Biochemist: A lysine on one of the target's helices has several heavy-chain side chains gathered around it. The target is an acyl carrier protein from Rhodospirillales, and the binder is an antibody Fv, with its heavy chain (HC) and light chain (LC) each numbered sequentially.

Target: MLPLQDIRTGVVTALARTTDAPETGVNLSGTLDQLGVDSLAFLRLKLILEKTFGVGLPDDFGDRLATGNDVVACVADALKSPVL

Starting binder: VH: EVQLQESGPSLVKPSQTLSLTCSVTGDSVTSDIRSWIRKFPGNKLEYMGYITLVGITVYHPSLKSRISITRDTSKNQYYLQLNSVTTEDTATYYCASGPTLVWGAGTTVTVSS VL: DIVLTQSPATLSVTPGDSVSLSCRASQSVESNLHWYQQKSHESPRLLIKYASTLESGIPSRFSGSGSGTDFTLSINSVETEDFGMYFCQQSYYASRTFGGGTKLEIK

This is the structural model for those sequences.
Amino acid sequence: MLPLQDIRTGVVTALARTTDAPETGVNLSGTLDQLGVDSLAFLRLKLILEKTFGVGLPDDFGDRLATGNDVVACVADALKSPVL
Amino acid sequence: EVQLQESGPSLVKPSQTLSLTCSVTGDSVTSDIRSWIRKFPGNKLEYMGYITLVGITVYHPSLKSRISITRDTSKNQYYLQLNSVTTEDTATYYCASGPTLVWGAGTTVTVSS
Amino acid sequence: DIVLTQSPATLSVTPGDSVSLSCRASQSVESNLHWYQQKSHESPRLLIKYASTLESGIPSRFSGSGSGTDFTLSINSVETEDFGMYFCQQSYYASRTFGGGTKLEIK
Repeated sequence: MLPLQDIRTGVVTALARTTDAPETGVNLSGTLDQLGVDSLAFLRLKLILEKTFGVGLPDDFGDRLATGNDVVACVADALKSPVL
Repeated sequence: EVQLQESGPSLVKPSQTLSLTCSVTGDSVTSDIRSWIRKFPGNKLEYMGYITLVGITVYHPSLKSRISITRDTSKNQYYLQLNSVTTEDTATYYCASGPTLVWGAGTTVTVSS
Repeated sequence: DIVLTQSPATLSVTPGDSVSLSCRASQSVESNLHWYQQKSHESPRLLIKYASTLESGIPSRFSGSGSGTDFTLSINSVETEDFGMYFCQQSYYASRTFGGGTKLEIK
């Protein structure tokens, strides 16, 4: 089981790669808009998260996400899925 | 375009360790998921395991006690080690990359006395 | 573990026939289900990604449908180069798995 801090670090990496921004500029308390994640970037984010953690994300992944910390929570849930 | 090439022995004796190398060209080994997959006689595929962009490894449960997947960023390679092989490990071994797979050419490994 | 059950195990057809290959997952894999073709002495080739998206360079006679647990690969008017093995693969769960395959062969 990945520690929460390793999940946070991976999500920071994924957000930075999605938005072509430095990791030092990624504030997980920010909204996805504030992090630079629009609708098109969101599809890219989903793919990069899957490459980072090795799990798929549900088809409704973005429906209730407001902040970077919500992304962390969603990934943490996916890592606890029935086969993990 | 990413290209993947397997290298290693074609014959390994039972109880030995199978060691294979995948050479990656066209991108960095750390920019995608890197996988090992094998095809048994009889056309059955097994997803052996993978290493993610951030170095997380995941292994097939039946292999977990004897498999290791590692990478070397300076050589742009990743590796398979499979310990304690038996004749049932005879297969064609593929390296593969991505969530939707791009495949190497494959290398056939026979485990025989 | 997620079991992908492909049926039928073998499909014998005449070129020009239209066919459907089934892949059923033991639990939902959402849309994270991919289809590969493997001909003799070749590496597998991606045909359909994420259930229904045709891979660039793959002929439009191939199509995919389904989500959750039930998936179909369709080939409209089979051509002689289409004979070979077909595999489904899920990438939703960390323990990624393949189906057992369907052999498409000439009747």

Structural biologist: That lysine is target K51. Every structure and outcome here is a computed prediction, not a measurement.

Biochemist: LC Q27, in CDR-L1, only grazes target P82. Does the Q27->L variant gain or lose affinity relative to the starting sequence?

Structural biologist: It gains predicted affinity and becomes the parent sequence. Leucine also just grazes P82. A nonpolar side chain may suit a proline neighbour, but the contacts don't explain the gain.

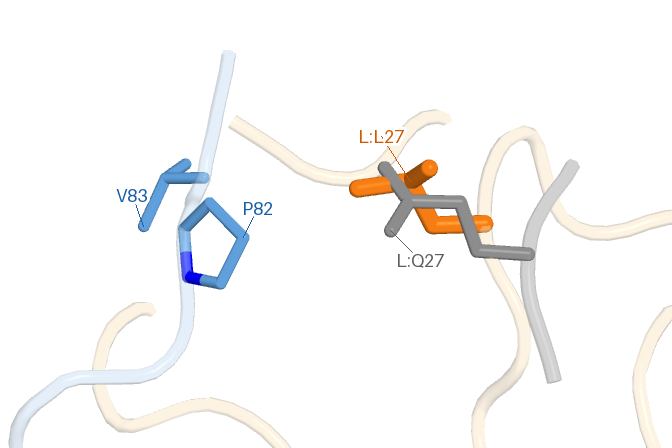
LC Q27->L beside target P82 and V83, with the old side chain gray, the new one orange and target residues blue. These views use one predicted model apiece and draw its polar contacts as dashes; a bond that most other predictions lack is treated as absent in the text.

Biochemist: LC S91, in CDR-L3, makes a backbone-to-backbone hydrogen bond with target G56. Is the effect of S91->D positive, negative or null?

Structural biologist: Negative, in the prediction. That bond survives, but those from LC Y50 to target E50 and LC R96 to target G54 disappear. The added charge may unsettle its neighbours.

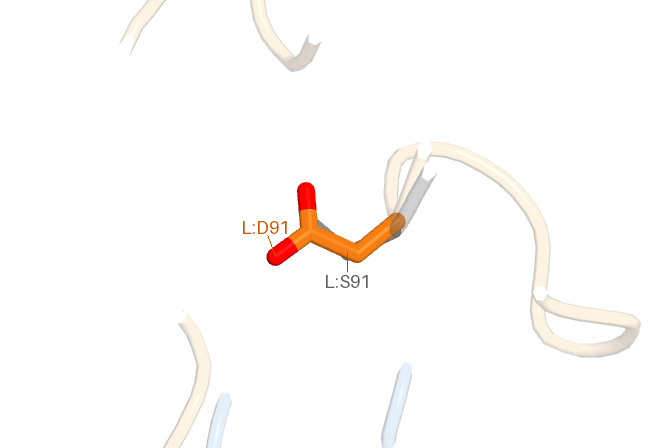
LC S91->D, with no target residue near enough to be drawn.

Biochemist: HC S31, in CDR-H1, lightly brushes target R17 and K51. Does S31->W strengthen, weaken or preserve binding?

Structural biologist: Preserves it, by this estimate, so the parent sequence stands. Tryptophan makes the same glancing contacts, suggesting that its bulk finds nothing to fill.

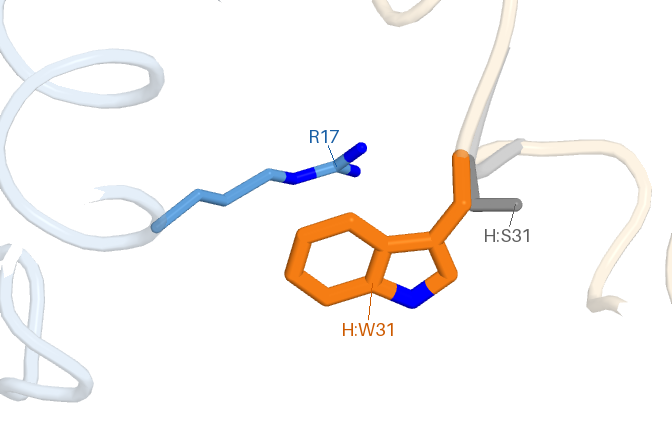
HC S31->W near target R17.

Biochemist: LC Y50, in CDR-L2, hydrogen-bonds to target E50. Does Y50->W gain or lose affinity?

Structural biologist: Neither, as modelled, and tyrosine stays. Tryptophan gives up that bond and lies against target L47, so hydrophobic packing may offset the lost polar contact.

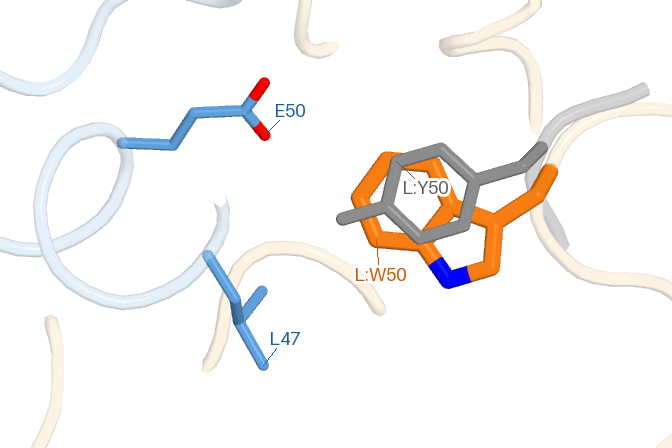
LC Y50->W with target L47 and E50.

Biochemist: HC T52, in CDR-H2, hydrogen-bonds to the backbone of target T52 and packs against that residue and F53. What is the effect of T52->I?

Structural biologist: Strongly negative, the prediction says. Isoleucine keeps only the F53 contact, and HC T30 and L53 lose their contacts with target R17. Isoleucine branches like threonine but lacks the hydroxyl, which probably anchors this loop.

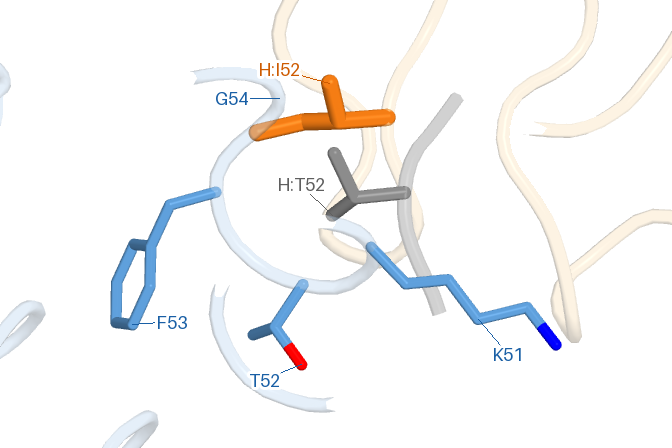
HC T52->I with target K51, T52, F53 and G54.

Biochemist: LC L27 sits at the fringe of target P82. What is your estimate for L27->W?

Structural biologist: Predicted binding is preserved, and we keep leucine. Tryptophan merely skims target L84, so extra size seems to buy nothing at this edge.

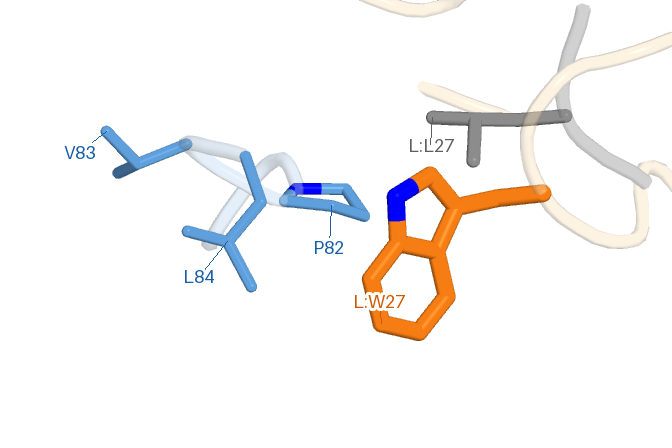
LC L27->W near target P82, V83 and L84.

Biochemist: HC L53, in CDR-H2, rests against target R17, K51 and T52, with a backbone hydrogen bond to K51. Does L53->V gain or lose?

Structural biologist: Neither gain nor loss is predicted, so it isn't adopted. Valine keeps both K51 contacts but no longer reaches R17 or T52, and HC D32 loses its salt bridge to K51. Leucine's extra reach appears dispensable.

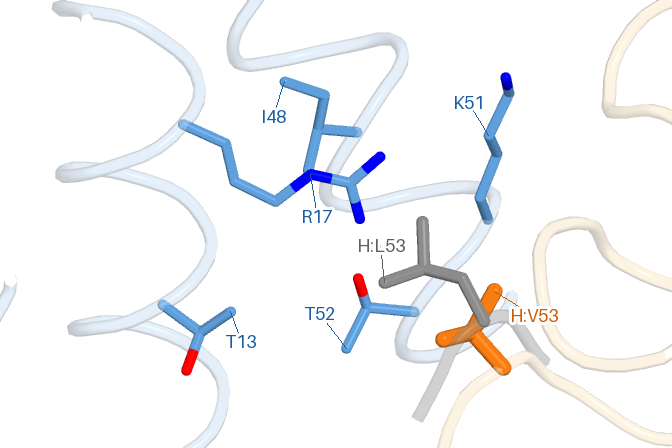
HC L53->V with target T13, R17, I48, K51 and T52.

Biochemist: LC N32, in CDR-L1, has only marginal contact with target E50 and G56 in the parent sequence. Is N32->R positive, negative or null?

Structural biologist: Null, as computed, and the parent sequence is unchanged. Arginine forms a salt bridge with E50 and bonds to the target's L57 backbone, but it also approaches the positive target K46. The binder shifts and HC T52 loses its hydrogen bond, so gains and costs plausibly cancel.

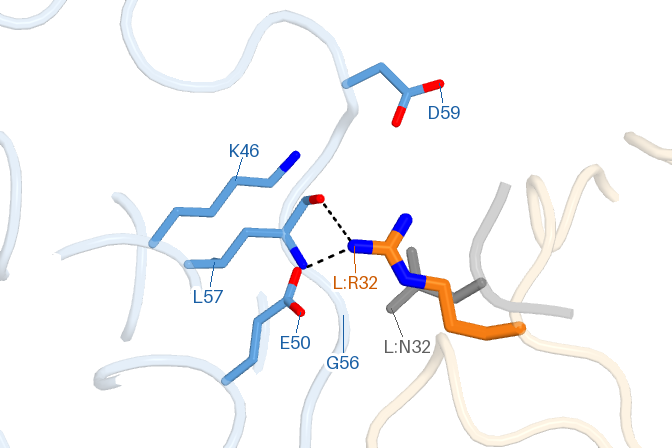
LC N32->R with target K46, E50, G56, L57 and D59.

Biochemist: HC L53 still lies against target R17, K51 and T52. Does L53->D strengthen, weaken or preserve binding?

Structural biologist: Strengthens it, by this estimate, and it joins the parent sequence. Aspartate makes the same K51 contacts as valine, again at the cost of the HC D32 salt bridge, while HC Y50 now packs against target F53 and bonds to its backbone. Since valine makes no difference, I suspect a negative charge near R17 and K51 matters more than the smaller size.

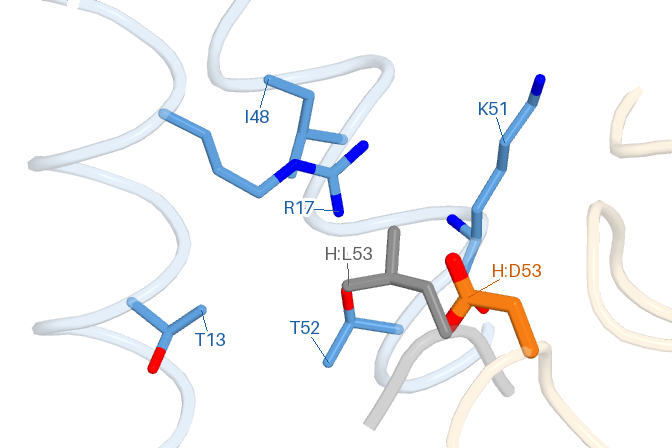
HC L53->D with target T13, R17, I48, K51 and T52.

Biochemist: LC R96, in CDR-L3, hydrogen-bonds to the backbone of target G54. Does R96->K gain or lose affinity?

Structural biologist: It gains, in the model, and is carried forward. Lysine keeps the bond and also packs against G54. Glycine leaves the backbone accessible, and the slimmer lysine tip may fit there better than arginine's broad guanidinium.

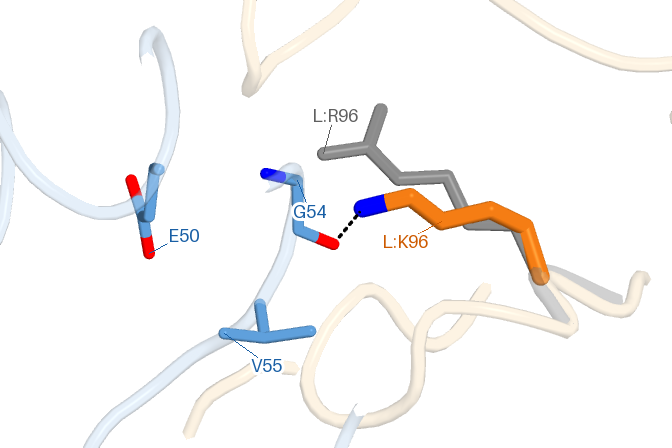
LC R96->K with target E50, G54 and V55.

Biochemist: LC Y93, also in CDR-L3, lies against target A78 and P82. What sign does the effect of Y93->L have?

Structural biologist: Negative, and by a large predicted margin. Leucine touches S81 and P82 but leaves A78, and HC D53 loses its backbone bond to target K51. The flat ring may span this patch in a way that steadies the wider interface.

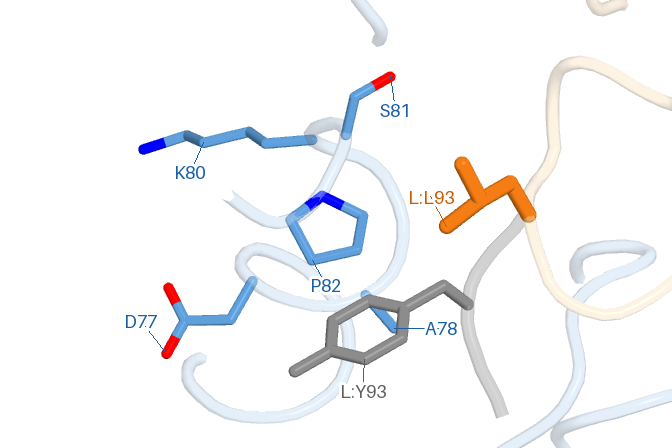
LC Y93->L with target D77, A78, K80, S81 and P82.

Biochemist: Next door, LC A94 bonds backbone to backbone with target A78 and nestles against L79. What do you expect of A94->K?

Structural biologist: Weaker binding, by this estimate. Lysine bonds to the L79 backbone but gives up both original contacts, and HC Y50 comes away from target F53. A long, charged side chain is probably too much for this spot.

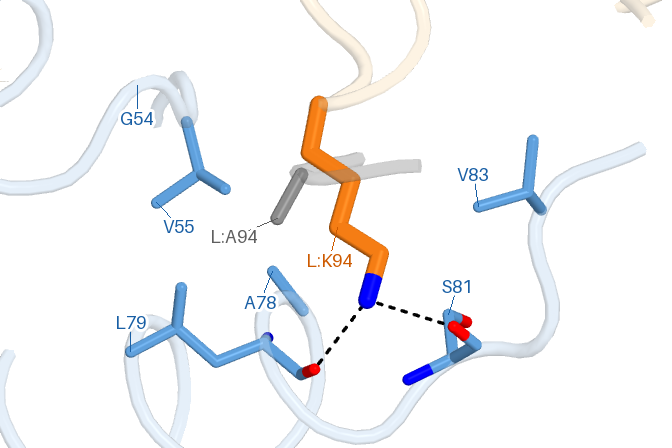
LC A94->K with target G54, V55, A78, L79, S81 and V83.

Biochemist: LC Y92 covers target G56, L57 and P58, with a backbone hydrogen bond to G56. Does the Y92->E variant gain or lose?

Structural biologist: It loses predicted affinity. The backbone bond remains, but the packing goes, as does a hydrogen bond from LC N32 to target E50. This largely nonpolar loop seems to prefer a ring to a carboxylate.

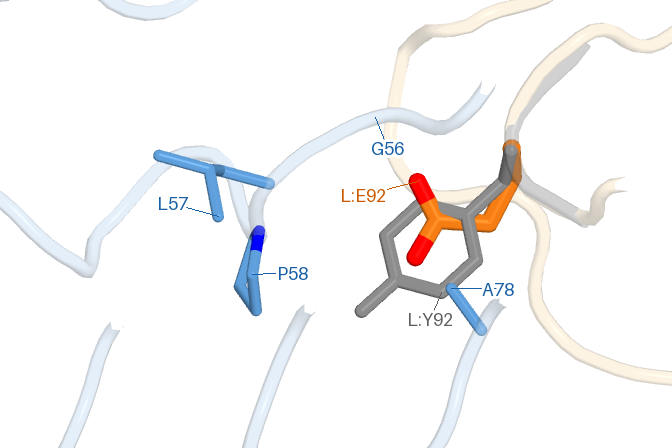
LC Y92->E with target G56, L57, P58 and A78.

Biochemist: LC E30, in CDR-L1, packs against target P58 and D59 and bonds to the D59 backbone, with the two negative charges close together. Is E30->Y positive, negative or null?

Structural biologist: Sharply negative, as modelled. Tyrosine removes the like-charge pairing but retains only the P58 contact, and several HC contacts with target L47 and K51 vanish. The hydrogen bond to D59 is apparently worth more than the repulsion costs.

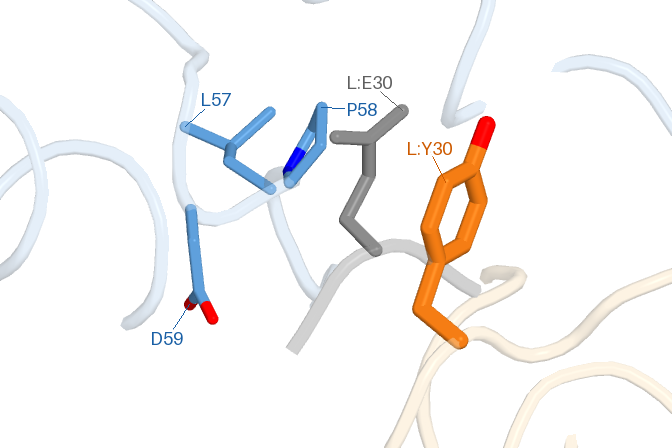
LC E30->Y with target L57, P58 and D59.

Biochemist: HC T52 still bonds to the target's T52 backbone and packs against T52 and F53. Does the mutation T52->R strengthen, weaken or preserve binding?

Structural biologist: Weakens it greatly, by this estimate. Arginine packs against F53 and bonds to its backbone instead, while HC Y50 loses its own hold on F53. Both replacements forfeit the bond to target T52, which suggests that a short side chain with a hydroxyl is what fits.

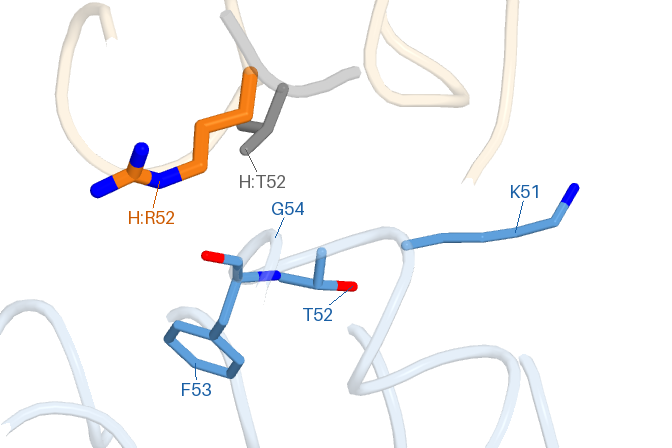
HC T52->R with target K51, T52, F53 and G54.

Biochemist: Which design comes out best overall?

Structural biologist: The one combining LC Q27->L, HC L53->D and LC R96->K. It is predicted to bind far better than the starting sequence. Its interface is modelled with confidence and shows a salt bridge from HC D53 to target R17, which supports the charge argument.

Final binder: VH: EVQLQESGPSLVKPSQTLSLTCSVTGDSVTSDIRSWIRKFPGNKLEYMGYITDVGITVYHPSLKSRISITRDTSKNQYYLQLNSVTTEDTATYYCASGPTLVWGAGTTVTVSS VL: DIVLTQSPATLSVTPGDSVSLSCRASLSVESNLHWYQQKSHESPRLLIKYASTLESGIPSRFSGSGSGTDFTLSINSVETEDFGMYFCQQSYYASKTFGGGTKLEIK

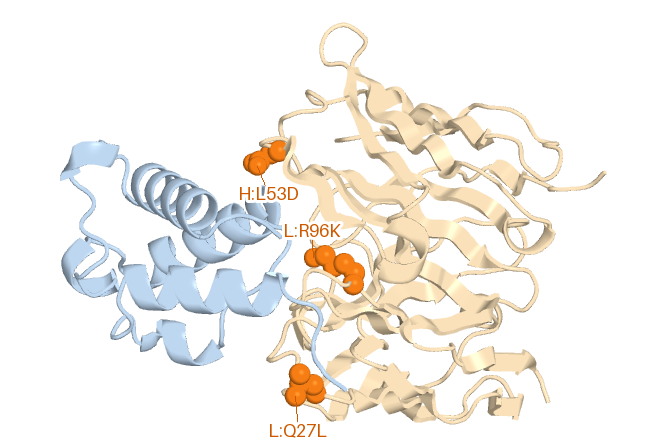
The whole final complex, with the target pale blue, the binder pale orange and the side chains that differ from the start as orange spheres.

Biochemist: So what does this target want from a binder?

Structural biologist: The predictions favor hydrogen bonds to its accessible backbone, from threonine at HC 52 to target T52, lysine at LC 96 to G54, and glutamate at LC 30 to D59. They favor aspartate at HC 53, beside target R17 and K51. For packing, they favor tyrosines at LC 92 and 93, over target G56 to P58 and over A78 and P82, with a small alanine at LC 94 against L79. Leucine is preferred to glutamine at LC 27, for unclear reasons.

Tryptophan at HC 31, LC 27 or LC 50 brings no predicted benefit. The models argue against acids at LC 91 and 92, lysine at LC 94, and above all against trading away HC T52, LC E30 or the ring of LC Y93.